# Designing a minibinder against dihydroneopterin triphosphate pyrophosphatase

The target is dihydroneopterin triphosphate pyrophosphatase.

Target sequence: MSRYKRPVSVLVVIHTPDLQVLLLERAAHAGYWQSVTGSQEAGEQLPATALREVGEETGIVAVAADLRDWQLSNHYEIFAEWRHRYAPGVRYNTEHVFSLQMRTPVPVTLAPGEHLAYCWLPWREAAARCFSSSNREAILMLPERLARRGP

Starting binder: SDAEELKQVIKDVNELIANPNVSPETKRKLRAILNQIKEDYKYFMIYLTSAIENGESEEVIIEIIAIYIRAVRLLMKRSRKFMKKVRKKLAEQ

All structures and binding effects described here are computer predictions, not laboratory measurements.

## Design 1: K29A+Y47W

In the binder's second helix, K29 rests against target G113, and Y47 against target T104 and P105. With both substitutions, predicted affinity increases, so this becomes the parent sequence.

A29 only grazes G113, while W47 lies across T104, V106 and P107. The larger indole may cover this loop better, although neither substitution is tested alone.

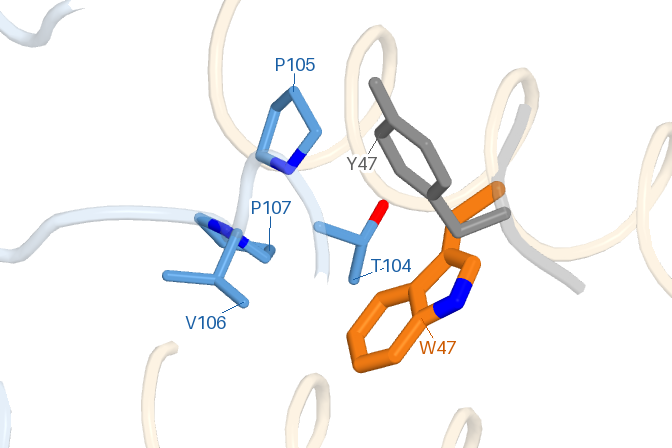
Y47W beside target T104, P105, V106 and P107, with the old side chain gray, the new one orange and target residues blue. These views use one predicted model apiece and draw its polar contacts as dashes; the text goes by what most predictions agree on, which may be fewer bonds.

## Design 2: A71E

Binder A71, in the third helix, hydrogen-bonds through its backbone to target T109. Computed binding goes down with glutamate, and A71 stays.

E71 keeps that bond and adds a side-chain bond to T109. The addition may not repay the cost of stripping water from a carboxylate.

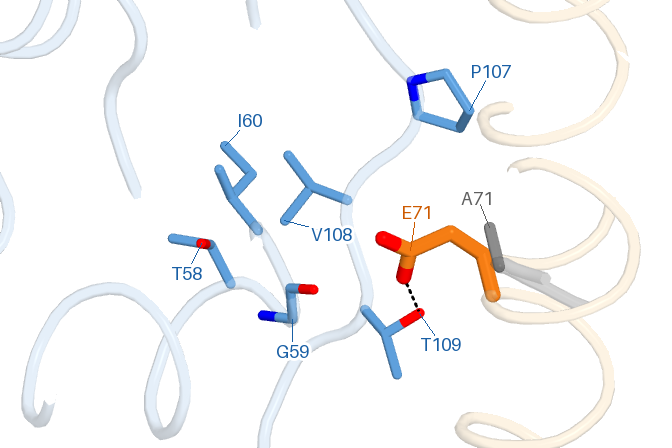
A71E with target T58, G59, I60 and P107 to T109.

## Design 3: E39S

Binder E39 leans on target Y118, a strand residue. Serine here is predicted to impair binding and is dropped.

S39 has no lasting target contact, and neighboring D40 loses its contact with target P107 and its backbone-mediated bonds with target V108 and Y118. The longer glutamate probably helps seat this part of the helix.

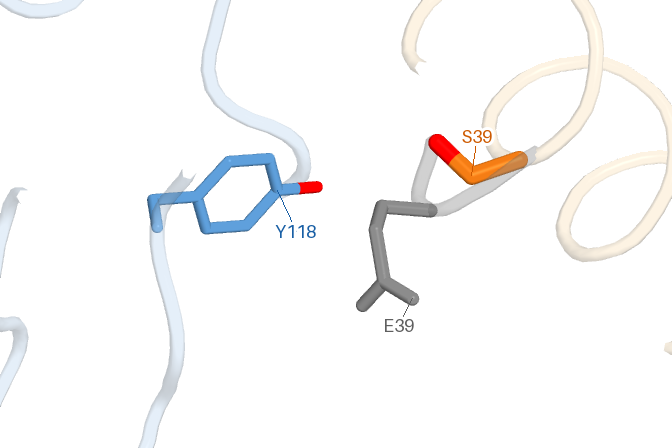
E39S beside target Y118.

## Design 4: I67V

Binder I67, in the third helix, makes no consistent target contact in the parent sequence. Predicted affinity increases with valine, which is carried forward.

V67 makes none either, so the contacts do not explain the gain.

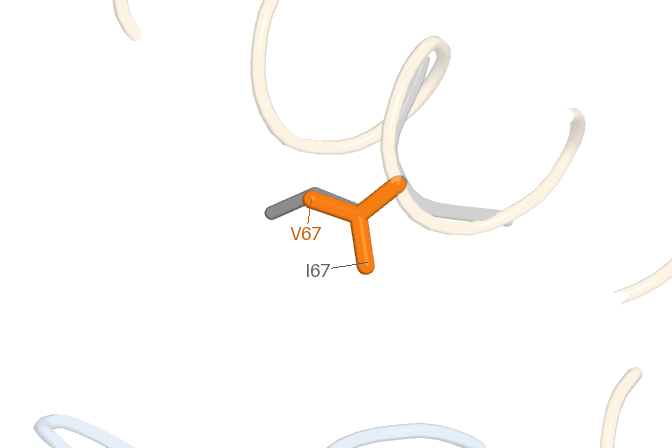
I67V, with no target residue close enough to draw.

## Design 5: Y43E+F44L

Binder Y43 sits against target P105, P107, Y118 and W120 and hydrogen-bonds to the W120 backbone, while binder F44 just brushes P107. Computed binding goes down sharply, and the pair is discarded.

Neither new residue holds a target contact, and binder E39 loses Y118. A charge facing prolines and aromatic rings is a likely problem, but F44L may contribute.

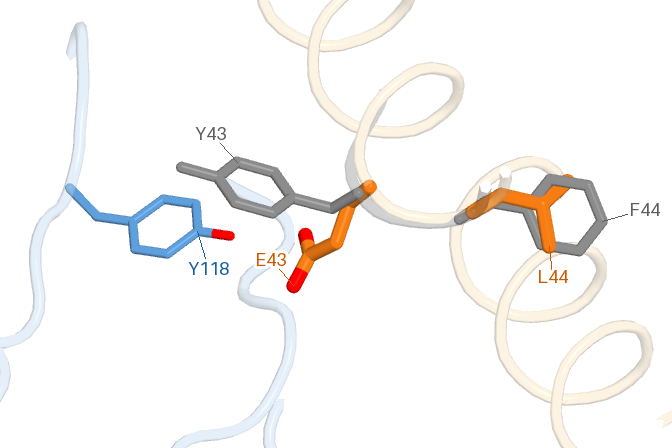
Y43E+F44L near target Y118, with the old binder laid onto the new pose.

## Design 6: Q36R+Y68N

Binder Q36 touches target L110 and hydrogen-bonds to its backbone, while binder Y68 lightly touches target P107. The pair is predicted to impair binding severely and is not kept.

No reliable pose emerges, so new contacts cannot be read. Arginine might be too long here, or losing the Y68 ring might unsettle the binder's helices.

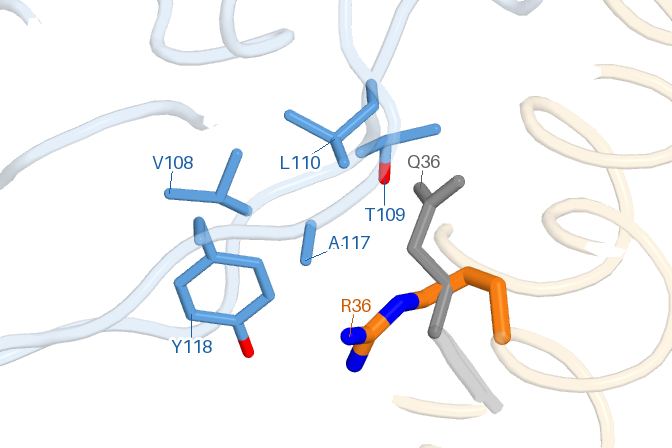
Q36R with target V108, T109, L110, A117 and Y118.

## Design 7: A32V

Binder A32 nestles against target L116. With valine, predicted affinity decreases greatly, so alanine remains.

V32 still meets L116. Farther along, binder W47 loses target P107, while binder E63 gains a salt bridge to target R103. The branched side chain may wedge into a tight spot and disturb how the helix sits.

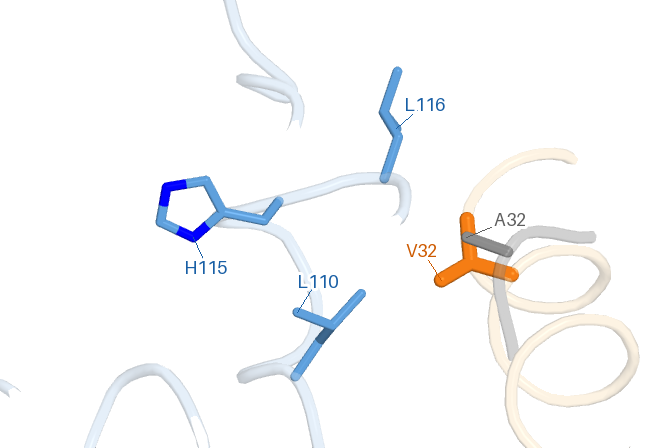
A32V with target L110, H115 and L116.

## Design 8: A29M+E39W

Binder A29 skims target G113 and L116, and binder E39 contacts target Y118, including through a backbone hydrogen bond. Computed binding goes down, leaving the parent sequence unchanged.

M29 reaches G113 and W39 covers A117 and Y118, but the hydrogen bond disappears. The added bulk apparently does not compensate, though either substitution could be responsible.

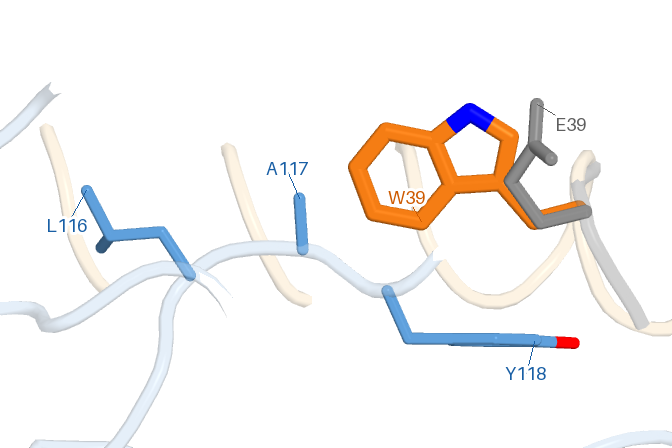
E39W with target L116, A117 and Y118.

## Design 9: Q36N

Binder Q36 lies against target L110, bonded to its backbone. Shortening it by one methylene is predicted to improve binding, and N36 joins the parent sequence.

Asparagine keeps those interactions and also bonds to the target V108 backbone, while binder L75 now meets target T109. The shorter amide probably fits the loop's exposed backbone more neatly.

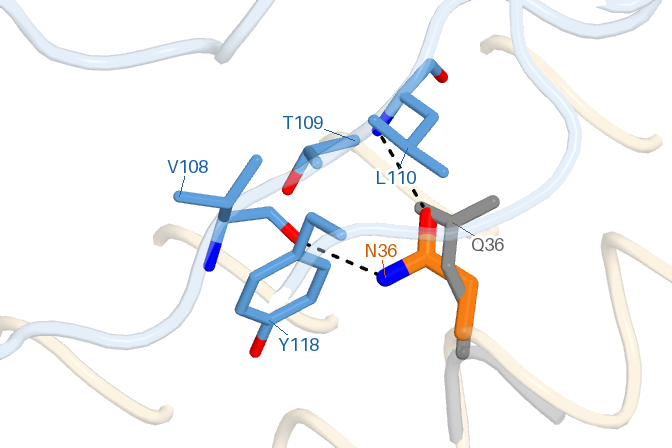
Q36N with target V108, T109, L110 and Y118.

## Design 10: N36A

Binder N36 touches target L110 and bonds to the V108 and L110 backbones. Predicted affinity decreases with alanine, so N36 is retained.

A36 has no persistent contact, and binder D40 also loses its bond to V108. This single substitution supports the idea that the amide helps anchor the loop.

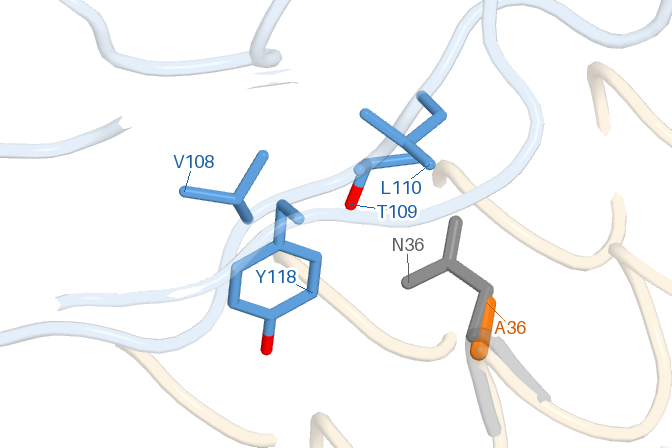
N36A with target V108, T109, L110 and Y118.

## Design 11: N36L+S79R

This design replaces binder N36, bonded to target V108 and L110, and binder S79, which grazes target P112. Computed binding goes down steeply, and neither substitution is kept.

The pose shifts. L36 contacts target L110 and Y118 without hydrogen bonds, and R79 finds no steady partner. Leucine resembles asparagine in size but cannot satisfy backbone polar groups, a plausible cause that cannot be separated from S79R.

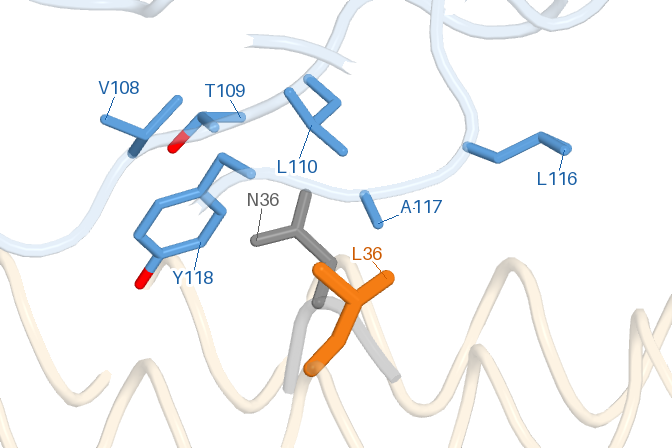
N36L with target V108 to L110 and L116 to Y118.

## Design 12: D40S+Y43V

Binder D40 touches target P107 and hydrogen-bonds with target V108 and Y118. Binder Y43 contacts target P105, Y118 and W120. Predicted affinity is about unchanged, and the parent sequence stands.

S40 preserves the hydrogen bonds, suggesting that they do not need a charge. V43 gives up W120 but rests on P105, V106, P107 and Y118.

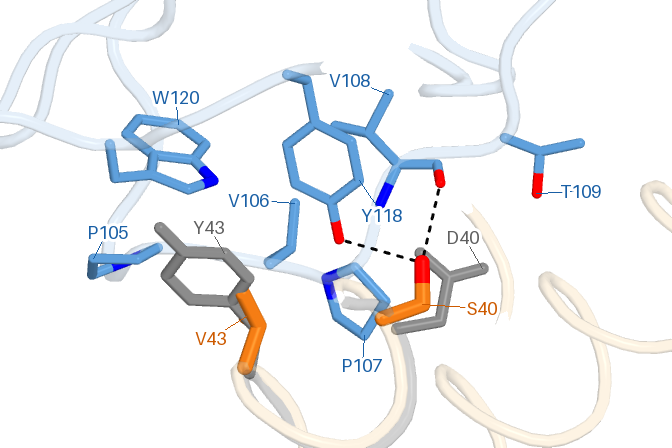
D40S+Y43V with target P105 to T109, Y118 and W120.

## Design 13: Y43V

Here only binder Y43 changes, with its contacts to target P105, Y118 and W120 and its bond to the W120 backbone. Computed binding holds roughly level, and Y43 stays.

V43 contacts V106, P107 and Y118. Nonpolar contact seems sufficient without the ring or hydroxyl. Comparison with design 12 suggests that D40S is also near neutral, at least alongside V43.

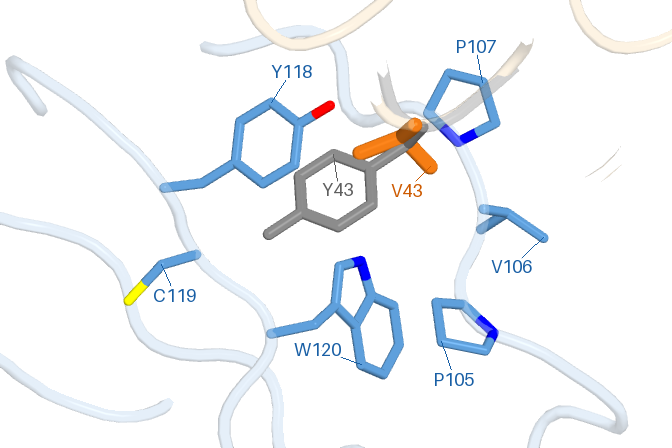
Y43V with target P105 to P107 and Y118 to W120.

## Design 14: N36F+A71G

Binder N36 bonds to the target V108 and L110 backbones, and binder A71 to target T109. Changing both is predicted to impair binding heavily, and the design is set aside.

In a shifted pose, F36 lies on target L110 and L116, while G71 hardly reaches T109. Both positions lose their hydrogen bonds, and glycine may also weaken the helix, so the cost could come from either.

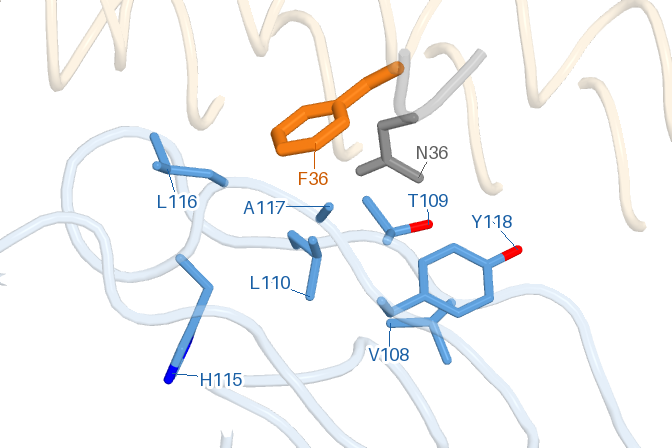
N36F with target V108 to L110 and H115 to Y118.

## Design 15: N36Q+W47Y

Both starting residues return, replacing binder N36, which bonds to target V108 and L110, and binder W47, which covers target T104, V106 and P107. Predicted affinity decreases markedly, so N36 and W47 remain.

The binder shifts, and Y47 has no stable contact. Q36 makes both backbone bonds but no longer rests against L110, so fit probably matters beyond the bonds themselves. The result is consistent with a benefit from W47, without isolating it.

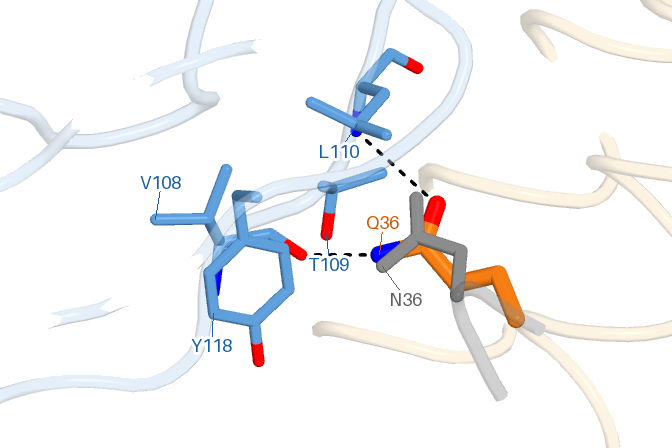
N36Q with target V108, T109, L110 and Y118.

## Design 16: E25D

Binder E25, in the second helix, has no regular contact with the target. Computed binding stays about the same, and the substitution is not adopted.

D25 also makes no contact, so little effect is unsurprising for a swap that preserves charge.

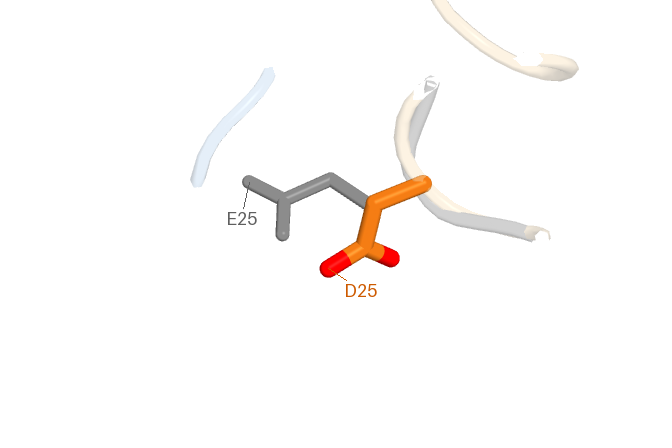
E25D, with no target residue near enough to show.

## What the predictions favor

The best sequence is design 9, carrying K29A+Q36N+Y47W+I67V. Its interface is confidently modelled, and its predicted binding is far better than the starting binder's.

Final binder: SDAEELKQVIKDVNELIANPNVSPETKRALRAILNNIKEDYKYFMIWLTSAIENGESEEVIIEIIAVYIRAVRLLMKRSRKFMKKVRKKLAEQ

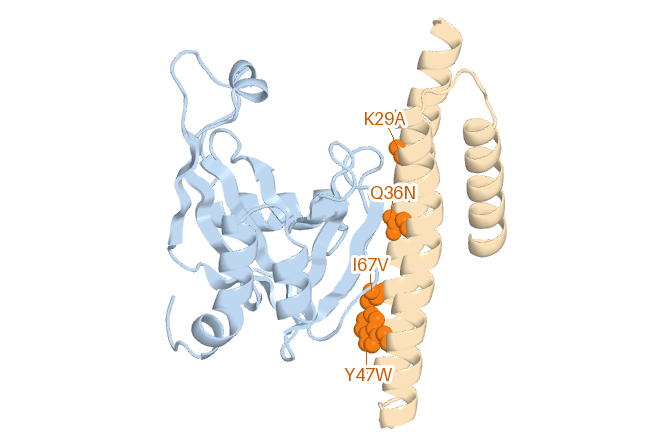
The final complex, with the target pale blue, the binder pale orange and side chains that differ from the start as orange spheres.

The predictions favor a binder that pairs short polar side chains with the exposed backbone of target V108 to L110 and places nonpolar surface on either side. Asparagine is the best residue tried at binder position 36. Aspartate or, alongside V43, serine supplies the hydrogen bonds at 40, and glutamate is preferred at 39 against target Y118. Tyrosine or valine suits 43, and the best design has tryptophan at 47, over target T104, V106 and P107.

Alanine is favored at binder 32, facing target L116, and at 71, facing target T109. Valine is favored at 67 for reasons that remain unclear. Binder L74 and L75 contact T109, binder I33, R78 and F82 contact target P112, and R78 bonds to the target G55, E56 and T109 backbones, but none of these binder positions is varied.

The predictions argue against valine at binder 32, serine at 39, glutamate at 71 and removing the amide at 36. Large side chains at 36 and a charge at 43 also look unfavorable, though that evidence comes only from paired substitutions.